# Editing a nanobody against an Olsenella nucleotidyltransferase domain protein

The surface covered by this nanobody combined a cluster of acidic residues, exposed hydrophobic side chains on strands, loops and helices, and a few basic residues. It belonged to a nucleotidyltransferase domain-containing protein from Olsenella sp. YH-ols2217, and the sequence shown may be just one domain of that protein.

Target: MVLTIDRITQAVHSACRGRPVSAAFLFGSYARGEATAESDVDLRIECTGCYRFSDVLDIQEALERELGLSVDVLSKPKRLMAPEFRAALDRDERLICVTQ

Starting nanobody (VHH): QVQLVESGGGLVQAGGSLRLSCAASGIDVDLLRMAWYRQDPGKQRALVARIGFDDYARYDDSVKGRFTISRDNAKNTVHLQMNSLKPEDTAVYYCNAYDSVYSKDYWGQGTQVTVSS

The predicted pose of the binder on its target:
């Protein structure tokens, strides 16, 4: 089953509410419009200084429960990523959630 | 280029343990979705365990509590600790890496695990 970006966006808003997340981005095959029934949802989050690793795990579990397919959450800061990966990410990622 | 090389398979008695290792070269494992699959004769490969970007691990129900997947970014390796092995765990085990930004899979050659009664 291939999810719509609107469906993913709604789930991400719900999963991130009340958590120390400042922004969330879709990347990978879903962001490129290339997803298949076997594709996972790839999500990158930007966290505030108070976040805990358990917040990442909780978001990942909540999304998988709601969407019914595999979700992988990347929280590593872009500046610490390998240059090739970061360049591909910058090209493709799509902002789907912002908190103030 | 990218290579994944499995090791650590072999013959073990039921109740024993094995530790599988997957050494990656040509790509960094910390930005990959890593997994172990198994293949029984005449069947498709089946997911055993996978580990995501922030070490989020998922397991097939049949191995949960007995197997542990882990990643060592410094050594560019992924491991599968297999405890309390059963004859039903006998299969060829494959290391898999998936690169989300290029939608590309890499596979190792497989390592045989055989669990005797």
């Amino acid at each position: 089953m291939v999810l719509t970006i609107d469906r993913i966006t709604q789930a991400v808003h719900s999963a991130c509410r009340g958590r120390p997340v400042s922004a969330a981005f879709l990347f990978g095959s879903y962001a490129r419009g290339e997803a298949t029934a076997e594709s996972d949802v790839d999500l990158r989050i930007e966290c505030t200084g108070c976040y805990r690793f358990s917040d990442v795990l909780d978001i990942q579990e909540a999304l998988e429960r709601e969407l019914g397919l595999s979700v992988d959450v990347l929280s590593k800061p872009k500046r610490l990523m390998a240059p090739e990966f970061r360049a591909a990410l910058d090209r493709d990622e799509r902002l789907i959630c912002v908190t103030q | 280029q990218v290579q994944l090389v499995e090791s650590g398979g072999g013959l073990v008695q039921a109740g024993g343990s094995l530790r599988l290792s997957c050494a990656a070269s040509g790509i960094d494992v910390d930005l990959l979705r890593m997994a172990w699959y198994r293949q029984d004769p005449g069947k498709q490969r089946a997911l055993v365990a996978r580990i995501g970007f922030d070490d989020y691990a998922r397991y097939d129900d049949s191995v949960k509590g007995r197997f542990t997947i882990s990643r060592d970014n410094a050594k560019n390796t992924v491991h599968l600790q297999m405890n309390s092995l059963k004859p039903e765990d006998t299969a060829v085990y494959y290391c898999n890496a998936y690169d989300s930004v290029y939608s590309k899979d890499y596979w190792g050659q497989g390592t045989q695990v055989t669990v005797s009664s």

All structures and binding outcomes here were computed, not measured. Residues are numbered sequentially along each chain, not by an antibody scheme.

In the starting model, the binder's R33 and R50 met the acidic cluster formed by the target's D40, D42 and D72. Binder L31, F53 and V101 supplied hydrophobic contacts, Y56 lay along the target helix bearing L57, Q60 and E61, and CDR3 hydrogen-bonded to target R32.

Each candidate was compared with the parent, the best design up to that point. An edit was carried forward only if it ranked better.

## 1. D30Q

With D30Q in CDR1, predicted binding was far weaker. The binder's aspartate had formed a salt bridge with target K76, whereas the longer, neutral glutamine offered only a hydrogen bond. Binder L31 also lost target A82, and binder D54 lost its bond to the backbone of target S75. New contacts from binder R58 to target V71 and D72 did not compensate.

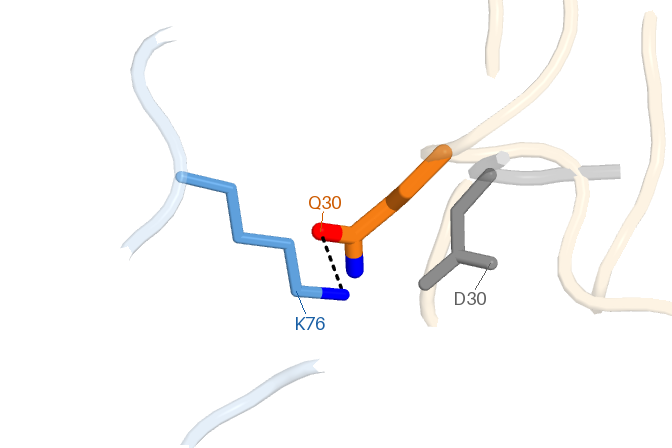
D30Q beside target K76, with the old side chain gray, the new one orange and target residues blue. Only one of the repeated predictions is pictured each time, with dashes for its possible hydrogen bonds; the text follows the consensus of the predictions, so the two can differ.

## 2. L31T

The CDR1 edit L31T ranked worse. Leucine had rested against the target's M81, A82 and F85, but threonine reached only F85. A shorter, more polar side chain probably covered this hydrophobic patch less well.

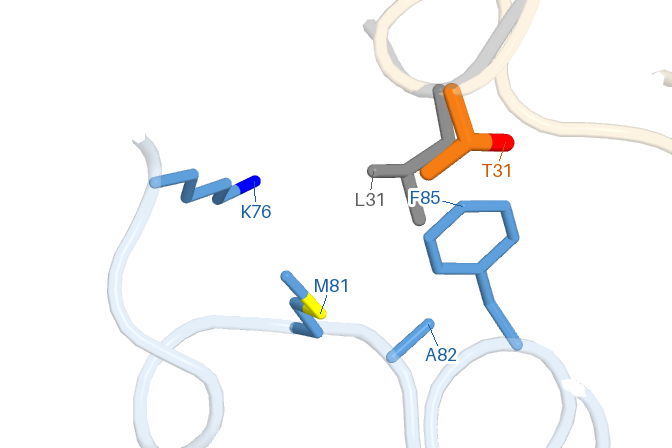
L31T with target K76, M81, A82 and F85.

## 3. S103R

S103R, in CDR3, made predicted binding much weaker. Serine had hydrogen-bonded to target R32, and with arginine in its place the binder could not be positioned reliably. Bulk or repulsion between like charges could have been responsible.

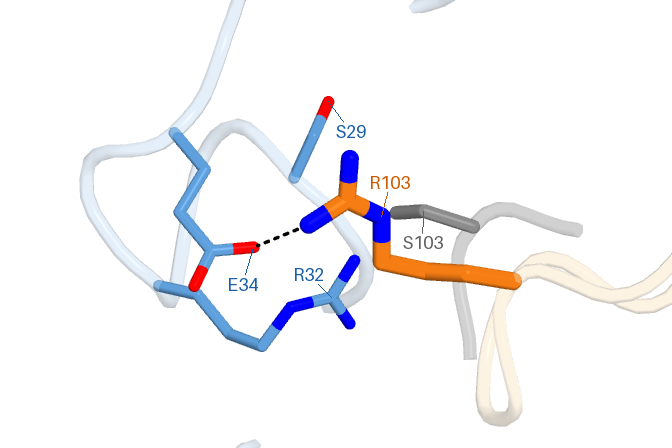
S103R near target S29, R32 and E34.

## 4. Y98R

The candidate carrying Y98R in CDR3 ranked below the parent. Tyrosine had made no consistent contact with the target, and arginine only grazed the target's E38 and D40, forming no salt bridge. Meanwhile, binder L31 lost target A82, and binder D54 lost its bond to the target's S75 backbone. Merely bringing positive charge near acidic residues appeared insufficient.

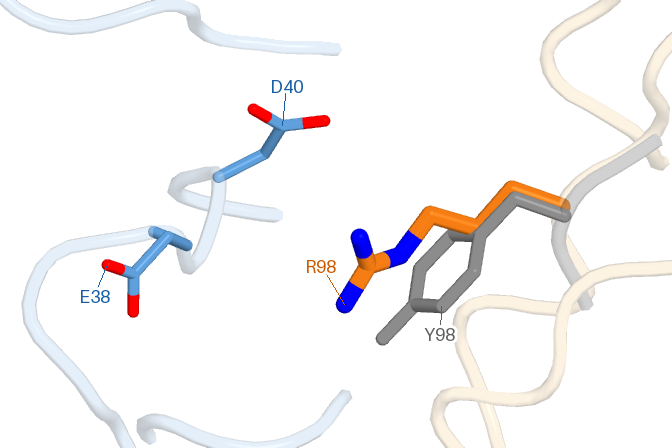
Y98R near target E38 and D40.

## 5. F53H

Predicted binding weakened with F53H in CDR2. The binder's phenylalanine had lain against target F27, D72, V73 and L74, while histidine retained only D72 and L74. Contacts shifted elsewhere too, including loss of the hydrogen bond from binder S100 to target D42. The smaller, more polar ring seemed a poorer match for this largely hydrophobic site.

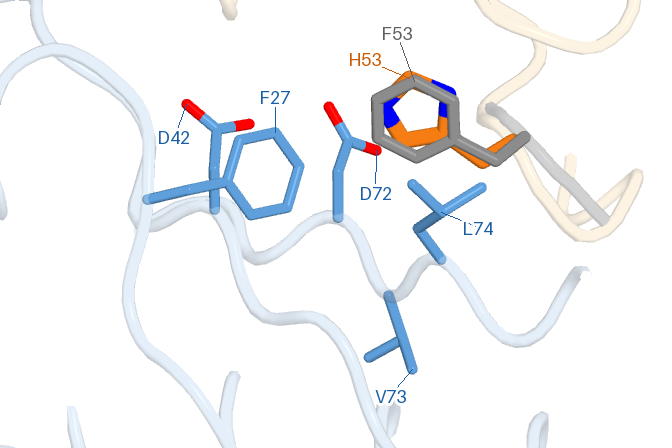
F53H with target F27, D42, D72, V73 and L74.

## 6. F53V

At the same binder position, F53V ranked far worse. No dependable model of the complex emerged, so valine's contacts were unknown. Valine is hydrophobic but short and branched, and it may have lacked the reach to span the site from target F27 to L74.

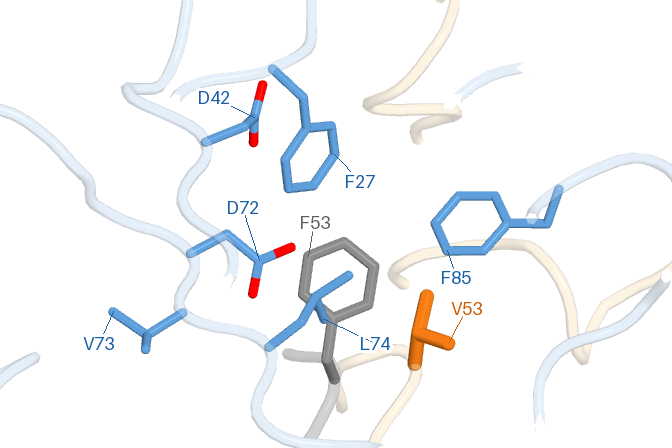
F53V with target F27, D42, D72, V73, L74 and F85.

## 7. S103F

A large drop in predicted binding followed S103F in CDR3. Phenylalanine could not reproduce serine's side-chain hydrogen bond to target R32, and the binder's placement became uncertain. Since a neutral ring fared badly just as arginine had, size was a plausible shared cause.

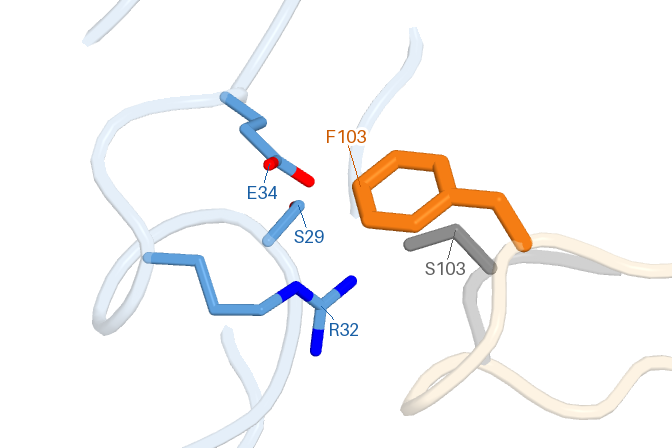
S103F near target S29, R32 and E34.

## 8. R58T

R58T, in CDR2, ranked far below the parent. Arginine had formed a salt bridge with target E64, which short, uncharged threonine could not replace. The resulting model was too uncertain to show what else changed.

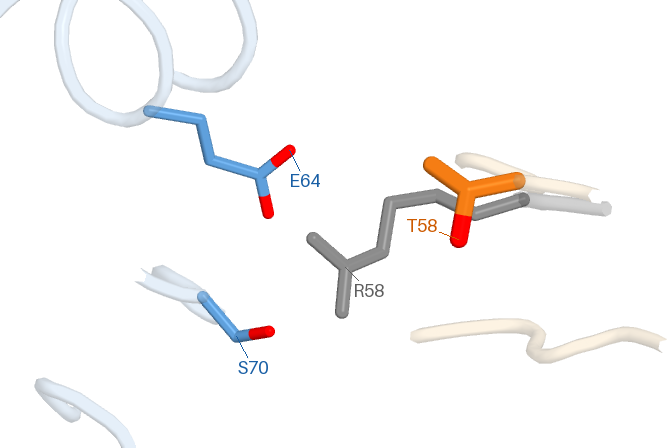
R58T near target E64 and S70.

## 9. S103D

S103D left predicted binding about the same, and the parent was retained. Despite its complementary charge, aspartate only brushed target R32, where serine had made a hydrogen bond. Binder S100 also lost its bond to target D42. Alongside arginine and phenylalanine, this result suggested that a small side chain mattered more at this CDR3 position than the hydrogen bond itself.

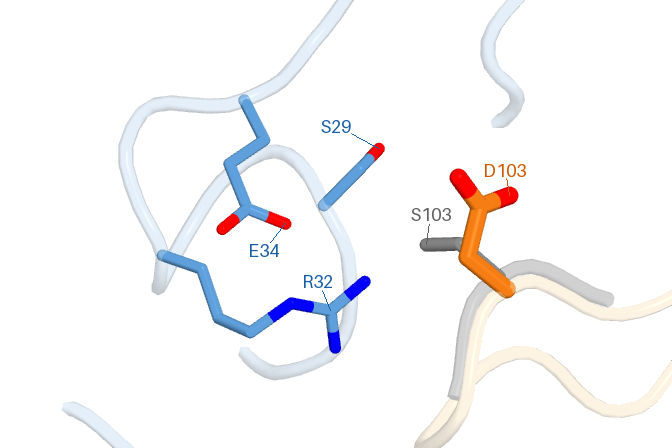
S103D near target S29, R32 and E34.

## 10. D30A

The CDR1 edit D30A gave weaker predicted binding. The salt bridge to target K76 dwindled to a marginal contact, although binder R58 gained a hydrogen bond to the target's V71 backbone. Alanine cost less than glutamine had, so lost charge was probably only part of the earlier penalty.

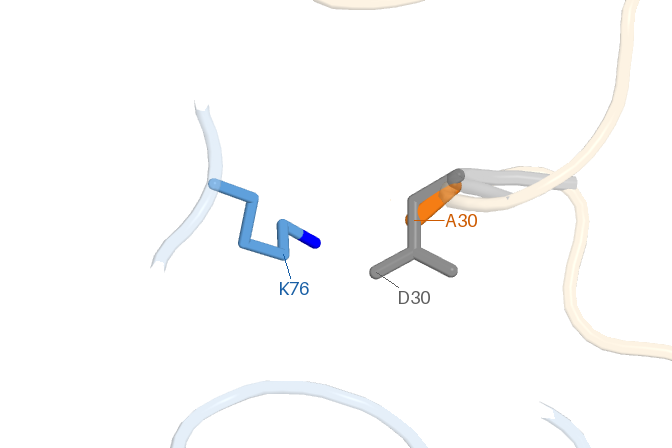
D30A beside target K76.

## 11. D30E

With D30E, the candidate ranked much worse. Glutamate preserved the charge that had paired with target K76, yet the binder no longer had a trustworthy placement. Both longer replacements had now fared worse than alanine, suggesting that this position needed aspartate's short reach as well as its charge.

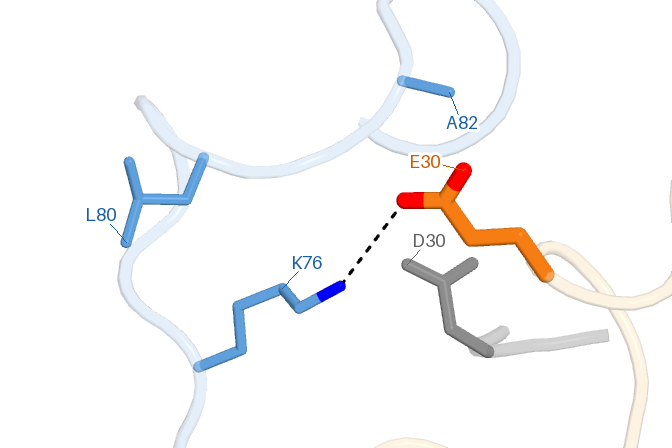
D30E with target K76, L80 and A82.

## 12. R33Y

Predicted binding fell sharply with R33Y in CDR1. Arginine had formed salt bridges with target D40, D42 and D72, and the tyrosine candidate yielded no reliable complex. A neutral ring would presumably have left those clustered carboxylates without a key countercharge.

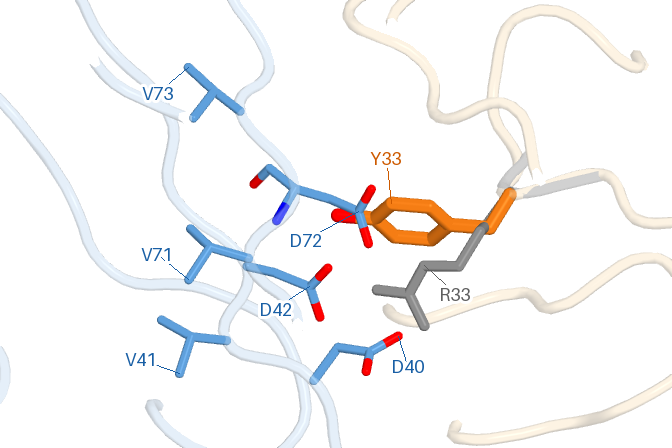
R33Y laid onto the parent's pose, with target D40, V41, D42, V71, D72 and V73.

## 13. F53M

The CDR2 edit F53M ranked about level with the parent and was not carried forward. Methionine kept phenylalanine's contacts with target F27, D72 and L74, though not V73. Elsewhere, binder R58 gained a bond to the target's V71 backbone, while binder L31 and D54 each lost a contact. Unlike histidine and valine, methionine retained both length and hydrophobicity, which appeared to matter more than aromaticity.

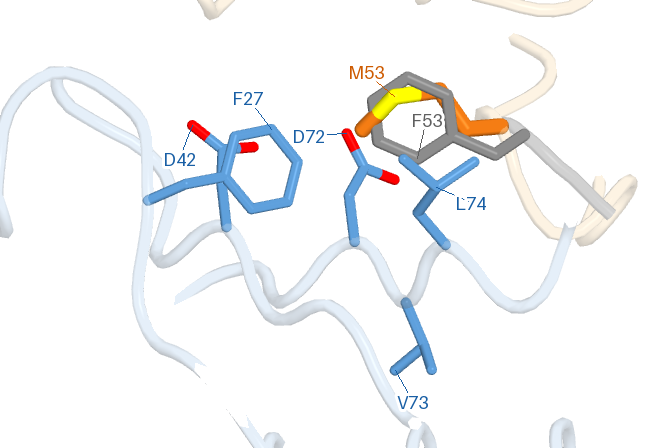
F53M with target F27, D42, D72, V73 and L74.

## 14. D54E

D54E, in CDR2, strengthened predicted binding, and this candidate became the parent. Like aspartate, glutamate touched target V56 and hydrogen-bonded to both the side chain and backbone of target S75. It gave up contact with the target's F53, while binder L31 lost target A82 and binder S100 lost target D42. The longer side chain may have reached S75 more comfortably, but the contacts alone did not explain the gain.

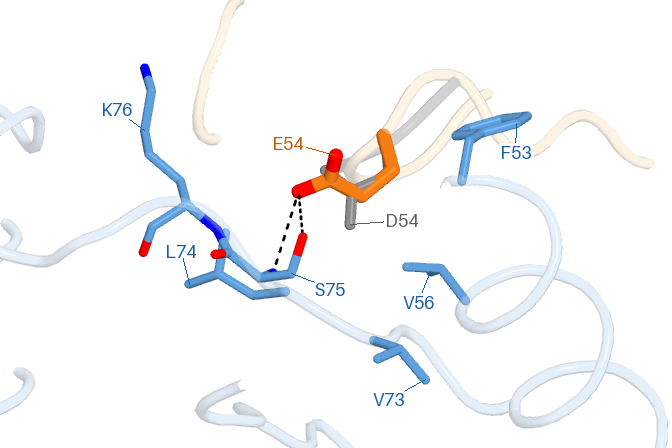
D54E with target F53, V56, V73, L74, S75 and K76.

## 15. R58K

Adding R58K in CDR2 produced a better-ranking candidate, the new parent with D54E+R58K. Lysine preserved the salt bridge to target E64 and added a hydrogen bond to target S70, although binder R33 lost its salt bridge to target D42. Lysine's compact charged tip may have fitted between E64 and S70 better than arginine's broad guanidinium group.

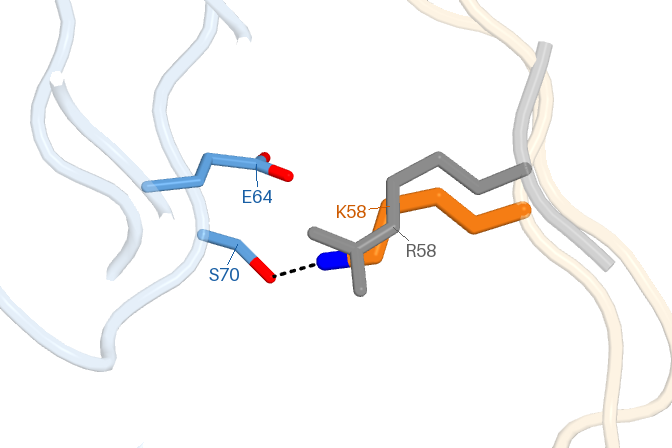
R58K with target E64 and S70.

## 16. S100L

Predicted binding was far weaker after S100L in CDR3. Leucine kept serine's backbone hydrogen bond to target R32 and added contacts with target F27 and D42. Other contacts rearranged: binder R33 regained target D42, but the salt bridge from binder D30 to target K76 disappeared, as did the hydrogen bond from binder Y56 to target E64. A bulky nonpolar group beside a carboxylate may have nudged the binder out of position.

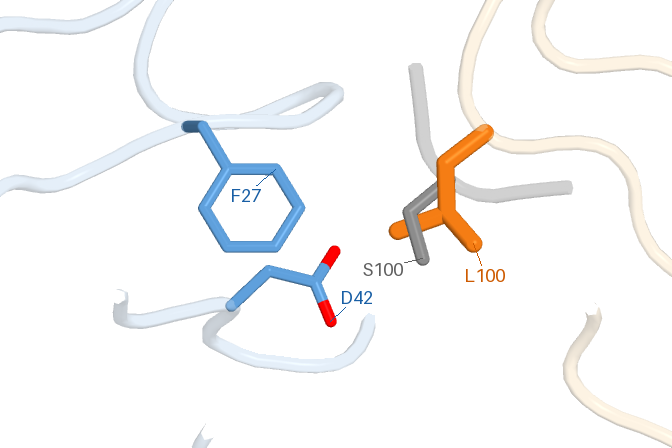
S100L with target F27 and D42.

## 17. K58T

The candidate with K58T in CDR2 ranked worse. Threonine made no lasting target contact, forfeiting lysine's salt bridge to target E64 and hydrogen bond to target S70. It had now fallen short of both arginine and lysine, supporting a preference for a long, positive side chain here.

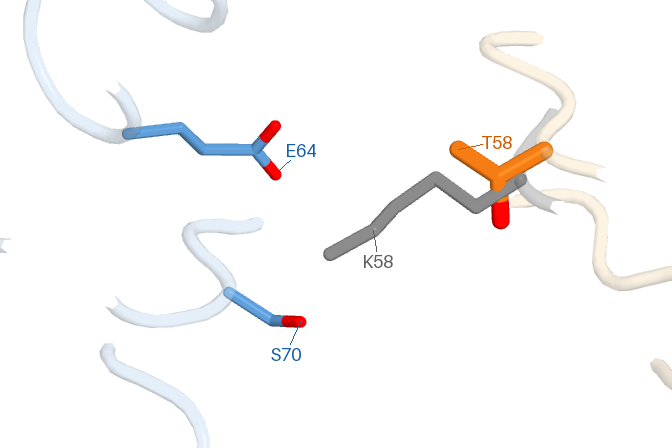
K58T near target E64 and S70.

## 18. S100A

With S100A in CDR3, predicted binding was stronger, and the edit was kept. The backbone hydrogen bond to target R32 persisted. Binder R33 recovered its salt bridge to target D42, while binder R50 lost its own to target D72. Serine's hydroxyl had already lost its target partner in the parent, so alanine may have removed an unsatisfied polar group without adding leucine's bulk. The recovered bridge was not a sufficient explanation, since leucine had restored it too.

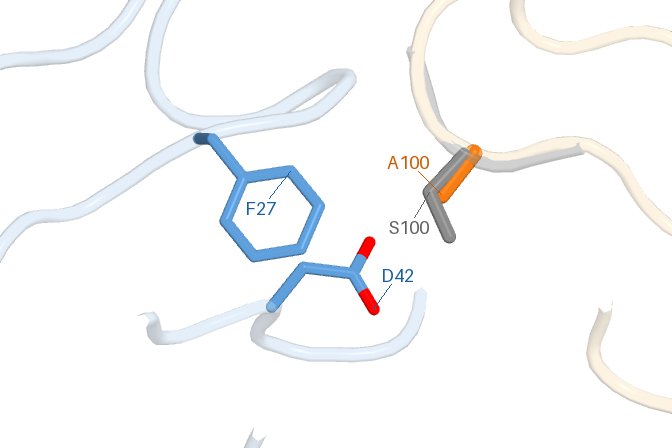
S100A with target F27 and D42.

## What the target wants from a binder

The best design carried D54E+R58K+S100A. It ranked far better than the starting nanobody, and its interface was predicted with confidence.

Final nanobody: QVQLVESGGGLVQAGGSLRLSCAASGIDVDLLRMAWYRQDPGKQRALVARIGFEDYAKYDDSVKGRFTISRDNAKNTVHLQMNSLKPEDTAVYYCNAYDAVYSKDYWGQGTQVTVSS

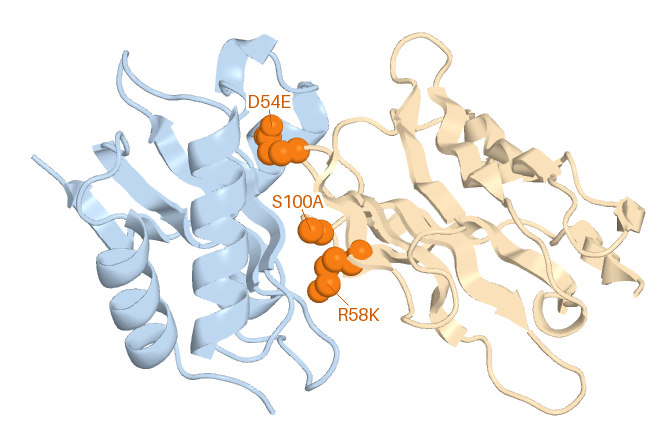
The final complex, with the target pale blue, the binder pale orange and side chains that differ from the start as orange spheres.

The predictions favored charges with the right reach. On the binder, these were R33 at the target's D40, D42 and D72 cluster, a short D30 opposite target K76, and K58 between target E64 and S70. At binder position 54, glutamate was preferred to aspartate for the site at target S75.

They also favored substantial hydrophobic side chains: leucine at binder position 31 against target M81 and F85, and phenylalanine or methionine at binder position 53 across target F27 and L74. Binder R50, Y56, V101 and Y102 contributed contacts as well, but were never varied. Near target R32, small residues did best, with alanine at binder position 100 and serine or aspartate at 103.

The changes to avoid, by these predictions, were bulk at binder positions 100 and 103, lengthening or neutralizing D30, removing the positive charge at 33 or 58, shorter or more polar residues at 31 and 53, and arginine at 98.